The target is a MoaD/ThiS family protein from Actinomycetota: MKVVLRHPTREVEVDGLSTVSSVLKRLDILPDTVLVIRNGELLMSSEHLEPDDVIELRPVISGG

The starting binder is a nanobody (VHH): EVQLVESGGGLVKPGGSLRLSCAASGFSFNVLAEAWFRQAPGKEREFVSKIDRFGNILYADSVKGRFTISRDNAKNSLYLQMNSLRAEDTAVYYCARFELRFYRGKIIWGQGTLVTVSS

Predicted structure:
């Protein structure tokens, strides 16, 4: 599946994983530091992903 | 900036019900989703339920069938109906909004309302 990261904008390919949390772990990204978005929908860490999915990771603004 | 205030928490016996409310005030754009989380003493904050801007709803497995999330856009309020309460539901309950902010995101948290389930 394709993962679109922001700040800076870039794309990476992640295969063989089926949950948001597993993808974040592979990318060494803490779940609390990003919003995960698919087709304009916010995804929670436990949600399932399909091999053809495209997800966007937006950094969360630090607020404490 | 939007502010979120939860209410409706309290002490209830196992098997009982409570209805939580979350009133939003202030100004908010590009809201992706509204959600409930909870944090029990000594535990990390955990997801309970969300409703997104399209009306799609998700529940944590531990509350599915017992809790119902709803939203009243006219009153700018989010609700959580909690039925068949158990001791393990004891926690501070937080409402949250997930917002898009240019190239980033933001999470707005309420201050929480305590729910205690005890005999």
């Amino acid at each position: 599946m394709k993962v679109v990261l922001r700040h800076p904008t870039r794309e990476v390919e992640v295969d063989g994983l089926s949950t948001v949390s597993s993808v974040l772990k592979r990318l060494d990204i803490l779940p609390d530091t990003v919003l995960v978005i698919r087709n304009g929908e916010l995804l929670m860490s436990s949600e399932h992903l399909e091999p053809d999915d495209v997800i966007e990771l937006r950094p969360v603004i630090s607020g404490g | 900036e939007v502010q979120l205030v939860e209410s409706g928490g309290g002490l209830v016996k196992p098997g009982g019900s409570l209805r939580l409310s979350c009133a939003a005030s202030g100004f908010s754009f590009n809201v992706l989703a509204e959600a409930w989380f909870r944090q029990a003493p000594g535990k990390e904050r955990e997801f309970v339920s969300k409703i997104d801007r399209f009306g799609n709803i998700l529940y944590a497995d531990s509350v599915k069938g017992r809790f119902t999330i709803s939203r009243d856009n006219a009153k700018n309020s989010l609700y959580l109906q909690m039925n068949s309460l158990r001791a393990e539901d004891t926690a501070v309950y937080y409402c949250a909004r997930f917002e898009l902010r240019f190239y980033r995101g933001k999470i707005i948290w309420g201050q929480g309302t305590l729910v205690t389930v005890s005999s």

Residues are numbered sequentially along each chain, not by an antibody scheme. Nothing here is measured in a lab: the structures and all effects on binding are a model's predictions.

The site has two main parts. Target residues Gly40 to Glu47 mix the hydrophobic Leu42 and Met44 with the acidic Glu41 and Glu47, and meet the nanobody's CDR1 and CDR2 loops and some framework. Target residues Arg58 to Ile61, along with His7, meet CDR3. The target's Leu35 and Ile37 offer further hydrophobic surface. Each mutant is built from, and compared with, the best design so far, called the baseline.

The first mutant combines Lys50→Thr and Arg53→Ile in CDR2, and it ranks far lower than the starting design. In the baseline, Lys50 forms a salt bridge with the target's Glu47, rests against Met44 and hydrogen bonds to the Leu42 backbone. Binder Arg53 bonds to the backbone of target Gly40. Short, uncharged replacements are unlikely to keep these links, though the mutant cannot be placed reliably enough to check.

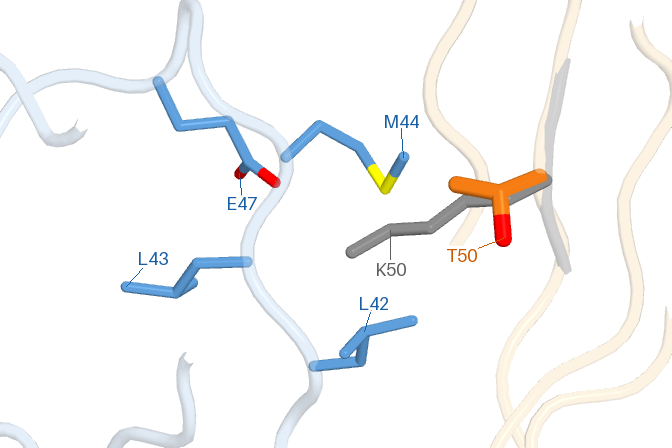
Lys50→Thr is laid onto the baseline's pose, with the old side chain in gray, the new one in orange and target Leu42, Met44 and Glu47 in blue. These views use one predicted model apiece and draw its polar contacts as dashes; some don't hold up in repeat predictions, and the text doesn't count them.

Leu58→Glu in CDR2 with Arg101→Leu in CDR3 is predicted to weaken binding greatly. Binder Leu58 normally lies against the target's Met44 and Glu47, and binder Arg101 against its Ile61. The mutant's position is uncertain, but a glutamate beside Glu47 would plausibly be repelled.

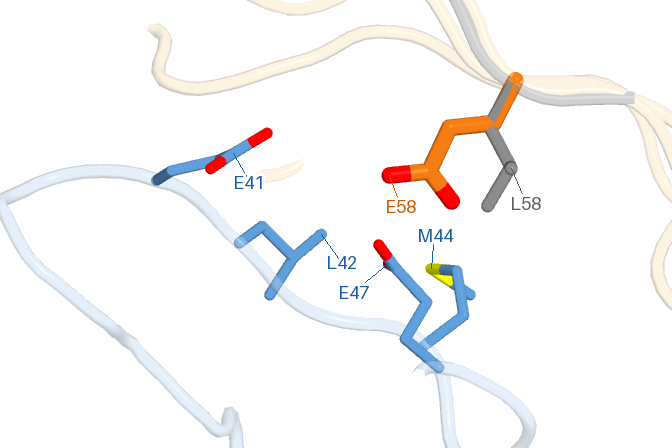
Leu58→Glu is overlaid on the baseline's pose near target Glu41, Leu42, Met44 and Glu47.

Pairing Asp52→Lys in CDR2 with Gly105→Ile in CDR3 ranks far worse. Asp52 sits near the like-charged target Glu41, so lysine looks reasonable there. Gly105, however, makes backbone-to-backbone hydrogen bonds with target Pro59 and Ile61, and a branched side chain may not fit where two chains run so close. Without a dependable model of this complex, that remains an inference.

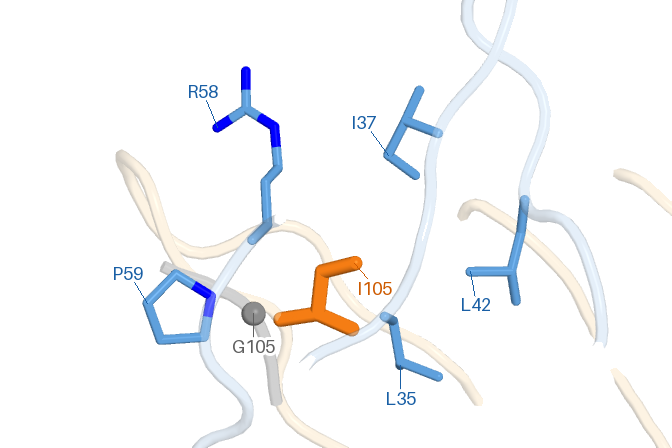
Gly105→Ile is shown among target Leu35, Ile37, Arg58 and Pro59.

Asp52→Gly with the CDR3 edit Tyr103→Asp ranks higher, and this mutant becomes the baseline. Gly52 has no lasting contact of its own, but the negative charge beside target Glu41 is gone. That glutamate now gains packing from binder Phe54 and a hydrogen bond from binder Asn56. Meanwhile, where Tyr103 only grazed the target's Arg6, Arg58 and Pro59, Asp103 sits against its His7 and hydrogen bonds to it. Relieved repulsion, the new bond or both could account for the gain.

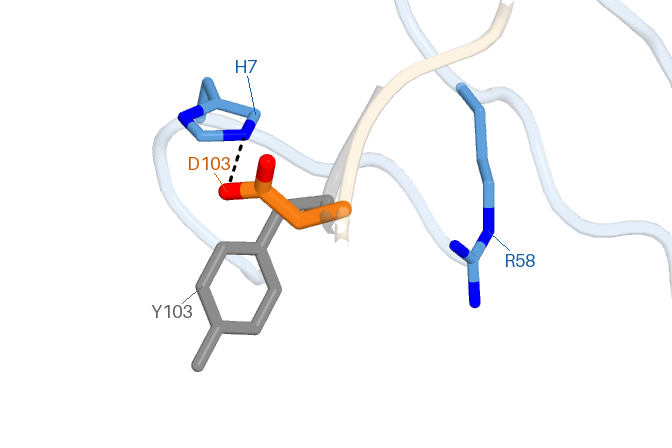
Tyr103→Asp appears beside target His7 and Arg58.

Phe54→Glu in CDR2 and Arg104→Ala in CDR3 leave the ranking about level, so the baseline stays. Glu54 gives up the ring's contact with target Gly40 and Glu41. Ala104 loses the arginine's hydrogen bond to target His7 and its packing against His7, Pro59 and Ile61, but its backbone bonds to target Arg58. Binder Lys106 also shifts from target Ile61 to Gly63. Either the lost contacts matter little or the new ones compensate.

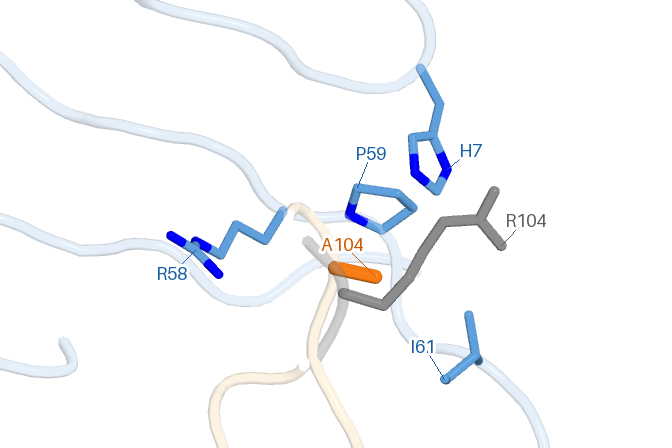
Arg104→Ala is drawn with target His7, Arg58, Pro59 and Ile61.

At the same positions, Phe54→Tyr and Arg104→Lys make no clear difference to the rank and are not kept. Tyr54 only skims target residues Asn39 to Glu41. Lys104 still touches target His7 and Ile61, without the hydrogen bond or the Pro59 contact. Both positions appear fairly tolerant.

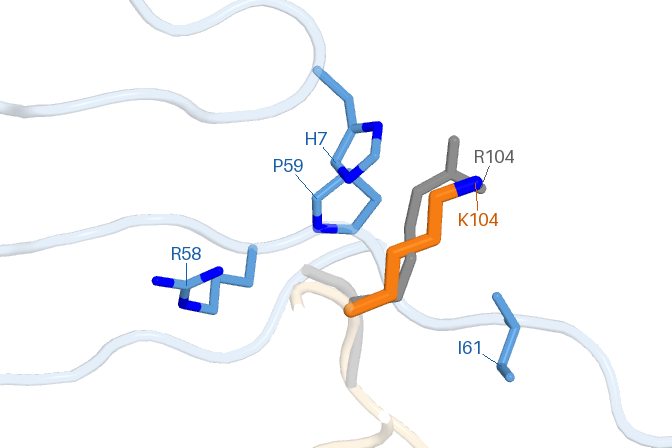
Arg104→Lys is shown against target His7, Arg58, Pro59 and Ile61.

Ala33→Val in CDR1 plus Leu58→Tyr is expected to hurt binding. Val33 touches target Leu42 just as alanine does. Tyr58 stays against target Glu47 and adds hydrogen bonds to Ser46, but leaves Met44. Elsewhere, binder Phe54, Arg104 and Ile107 lose contact with target Gly40, Pro59 and Leu35, respectively. The larger side chains may nudge the whole nanobody out of place, costing more than the new bonds return.

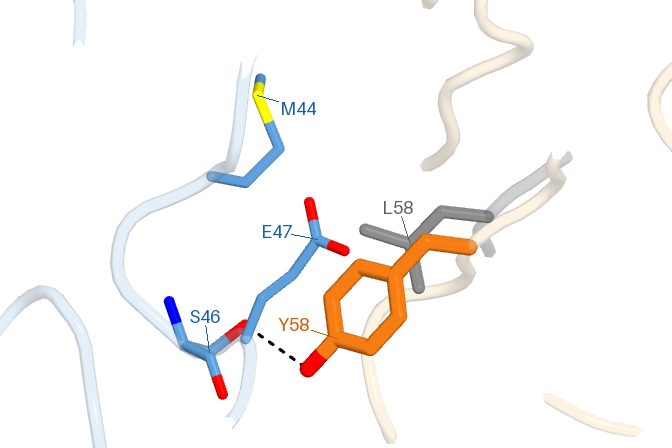
Leu58→Tyr sits near target Met44, Ser46 and Glu47.

With Asn56→Asp in CDR2 and Gly105→Ser, the design ranks far lower. Asn56 hydrogen bonds to target Glu41, whereas the similarly shaped aspartate confronts it with a like charge. Ser105 touches target Leu35 and keeps the backbone bond to Ile61, but drops the one to Pro59. Binder Leu32, Phe54 and Arg104 each lose some packing too. Both repulsion and disturbed backbone pairing are plausible causes.

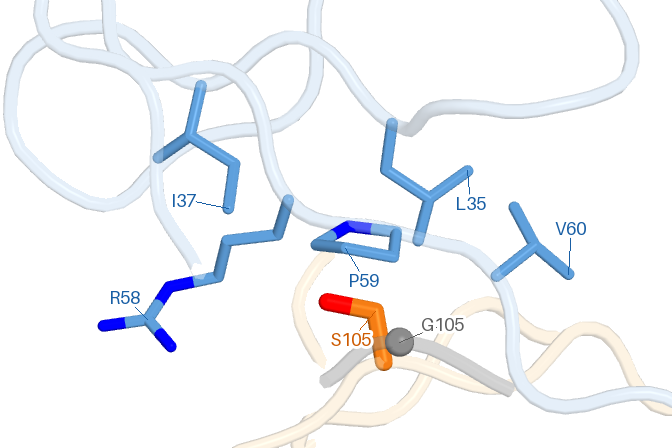
Gly105→Ser is pictured with target Leu35, Ile37, Arg58, Pro59 and Val60.

Lys50→Glu together with Leu58→Phe is predicted to weaken binding sharply. No trustworthy arrangement of the complex emerges, so the new contacts are unknown. Reversing the charge at position 50 would turn a salt bridge with target Glu47 into a repulsion, and the phenylalanine may also fit poorly beside target Met44.

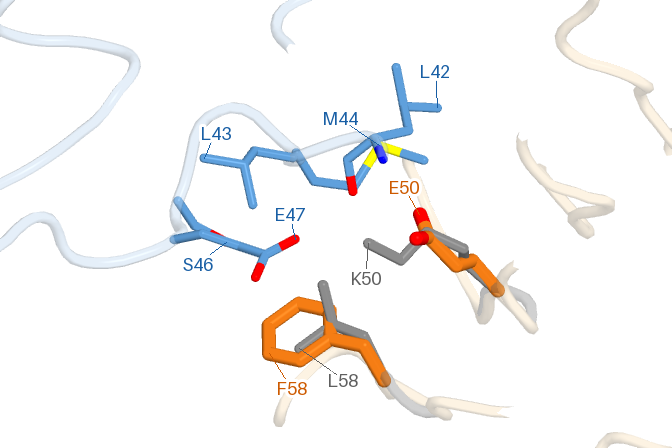
Lys50→Glu and Leu58→Phe are shown by target Leu42, Met44, Ser46 and Glu47.

Leu32→Ile in CDR1 with Arg104→Lys ranks better, and both edits enter the baseline. Ile32 keeps the leucine's contact with target Ile37 while trading Leu42 for Gly40. Lys104 lies along target His7, Pro59 and Ile61, lacking the hydrogen bond to His7 but bonding through its backbone to Arg58. Because the same lysine brought no gain alongside Tyr54, isoleucine's different branching is a tempting explanation, but that edit is not tested alone.

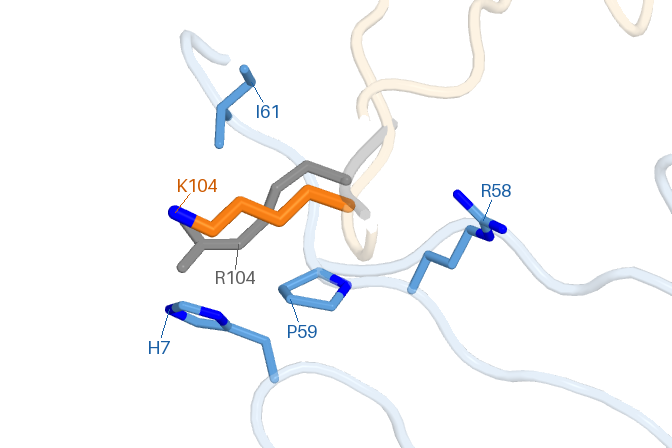
Arg104→Lys appears among target His7, Arg58, Pro59 and Ile61.

Phe102→Gly and Lys104→Arg, both in CDR3, are expected to help, and they give the new baseline. The contacts don't explain why. Position 102 keeps its backbone bond to target Arg58, and the restored arginine makes the same contacts as the lysine. Evidently that bond has no need of the phenyl ring.

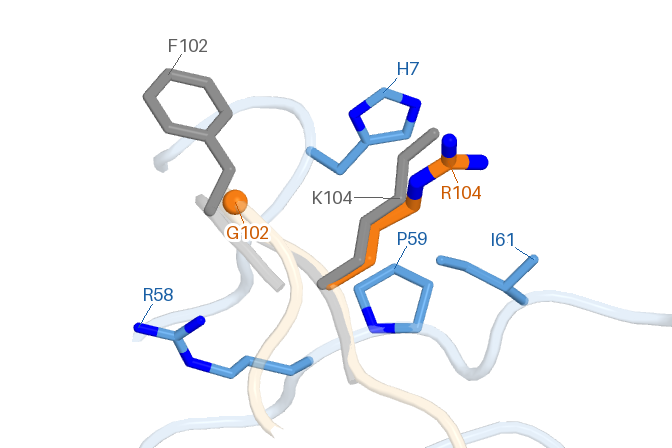
Phe102→Gly and Lys104→Arg are drawn beside target His7, Arg58, Pro59 and Ile61.

The mutant carrying Lys50→Val and Leu58→Glu ranks lower. Valine still reaches target Met44 but can supply neither the salt bridge to Glu47 nor the hydrogen bond to the Leu42 backbone. Binder Glu58 puts a negative charge against target Glu47, and both it and framework Phe37 lose touch with Met44. This patch seems to prefer a positive charge with hydrophobic neighbors.

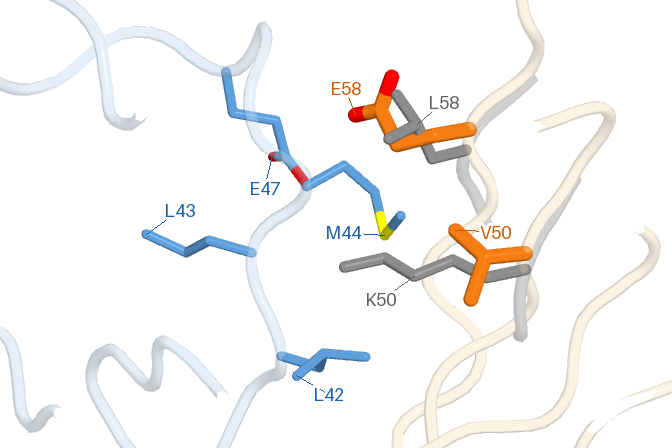
Lys50→Val and Leu58→Glu face target Leu42, Leu43, Met44 and Glu47.

Asp103→Gly with Ile107→Glu, both in CDR3, ranks far worse. Gly103 loses the hydrogen bond to target His7 and hardly meets the surface. Ile107 covers target Leu35 and Val60, while Glu107 holds only Val60 and brings a charge to a hydrophobic spot. Binder Arg104 swaps its backbone bond to target Arg58 for a bond to His7, and binder Ile32 slips from target Gly40 to Leu42. Either edit could be costly.

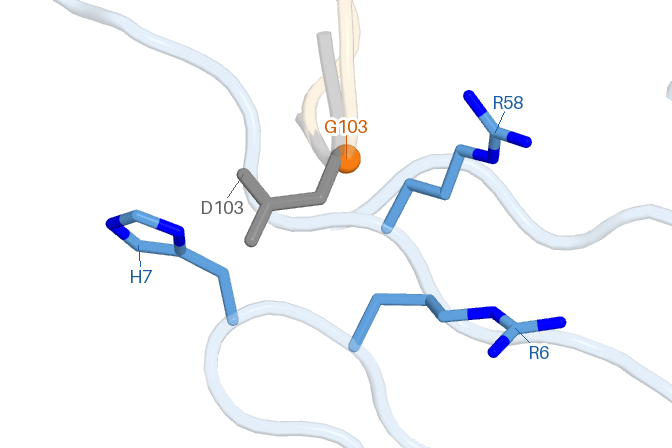
Asp103→Gly is shown near target Arg6, His7 and Arg58.

For Ile32→His plus Asp103→Asn, the prediction is much weaker binding. His32 retains the contacts with target Ile37 and Gly40 and even adds a hydrogen bond to the Gly40 backbone. Asn103, though, loses its hold on target His7, and binder Arg104 no longer bonds to target Arg58. Both mutants that replace Asp103 fall steeply, which suggests the carboxylate matters, although here a polar ring against target Ile37 may share the blame.

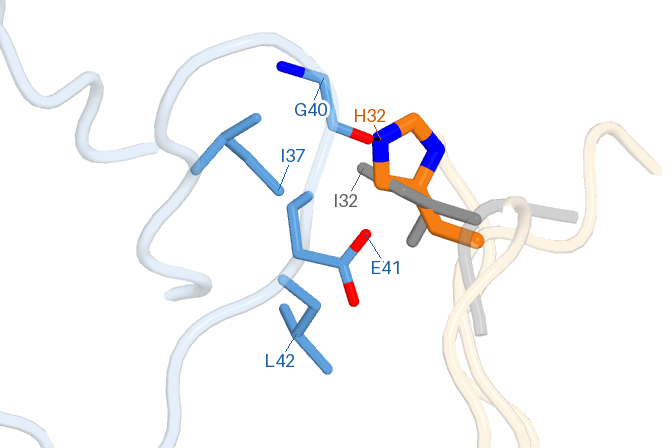
Ile32→His is pictured among target Ile37, Gly40, Glu41 and Leu42.

Combining Phe54→Ala with Leu100→Trp in CDR3 is expected to hurt. Alanine gives up the packing against target Gly40 and Glu41. Trp100 keeps the leucine's contact with target Arg58 and extends to Ile37, but binder Ile32 leaves target Gly40 and binder Arg104 loses its backbone bond to Arg58. Since Phe54 was replaced earlier without a clear penalty, crowding by tryptophan is the likelier cause.

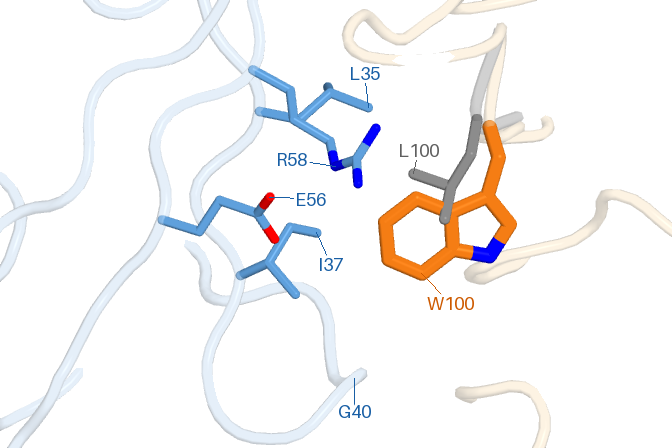
Leu100→Trp appears with target Leu35, Ile37, Gly40, Glu56 and Arg58.

Arg53→Lys and Asn56→Gly rank about even with the baseline, which stays in place. By now Arg53 only brushes target Gly40, so lysine has little to lose. Gly56 forfeits the packing and hydrogen bond with target Glu41 at no apparent cost. This hints that any harm from the earlier Asp56 comes from its charge more than from the missing bond.

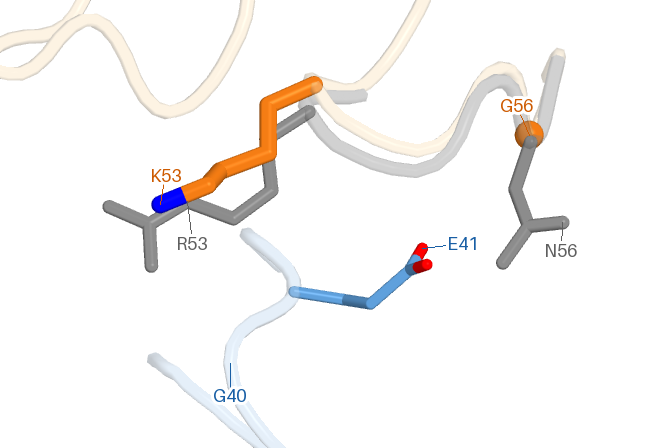
Arg53→Lys and Asn56→Gly are drawn near target Gly40 and Glu41.

Leu100→Gln paired with Arg104→Lys ranks far lower. Gln100 still lies against target Arg58. Lys104 keeps the packing against target His7, Pro59 and Ile61 but not the backbone bond to Arg58, and binder Ile32 moves from target Gly40 to Leu42. Lysine was tolerated at 104 before, so suspicion falls on the polar glutamine, though lysine may behave differently now that position 102 is glycine.

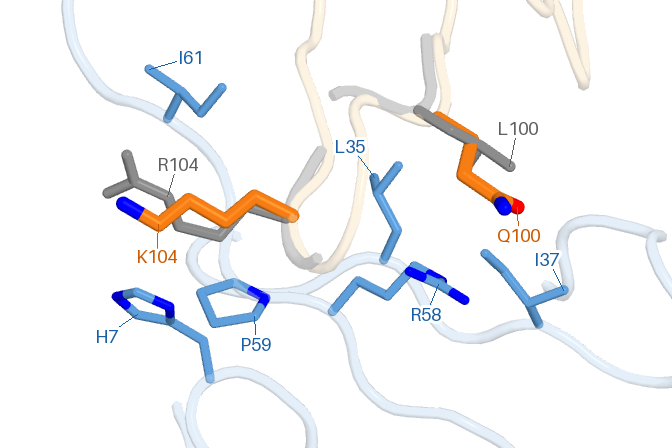
Leu100→Gln and Arg104→Lys are shown with target His7, Leu35, Ile37, Arg58, Pro59 and Ile61.

The best design overall carries Leu32→Ile, Asp52→Gly, Phe102→Gly and Tyr103→Asp, with position 104 back at its original arginine. It ranks far higher than the start, and its interface is predicted with confidence.

Its sequence is: EVQLVESGGGLVKPGGSLRLSCAASGFSFNVIAEAWFRQAPGKEREFVSKIGRFGNILYADSVKGRFTISRDNAKNSLYLQMNSLRAEDTAVYYCARFELRGDRGKIIWGQGTLVTVSS

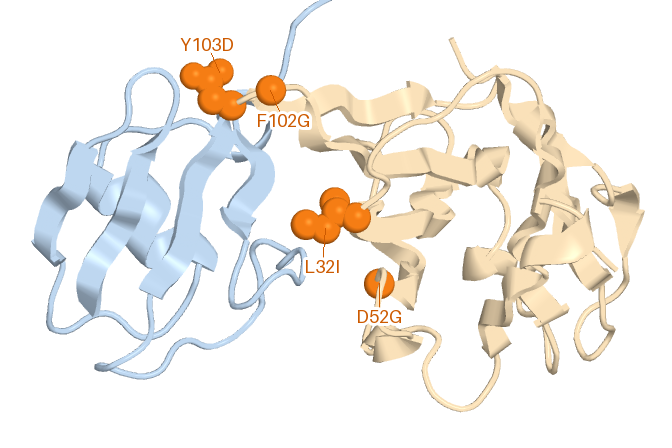
The whole final complex is shown with the target in pale blue, the binder in pale orange and the side chains that differ from the start as orange spheres.

Along the target's acidic stretch, the predictions favor a long, positive side chain at binder position 50, where lysine reaches both target Glu47 and the Leu42 backbone. Around it they favor hydrophobic cover: binder Phe37, Phe47 and Leu58 over target Met44, binder Ala33 and Phe98 over target Leu42, and binder Ile32 over target Ile37. Position 52 does well small and neutral.

In CDR3, they favor glycine at 105 for backbone pairing with target Pro59 and Ile61, and aspartate at 103 for target His7. Medium-sized hydrophobic side chains suit position 100, against target Arg58, and position 107, against target Leu35 and Val60. Glycine suffices at 102, which bonds through its backbone. Binder positions 53, 54, 56 and 104 look more forgiving, with arginine the safest choice at 104.

Because the edits come in pairs, each single-position preference is an inference. Taken together, the predictions favor keeping acidic side chains out of binder positions 50, 52, 56 and 58, near the target's glutamates, and avoiding extra bulk at 33, 58, 100 and 105 and polar replacements at 32, 100 and 107.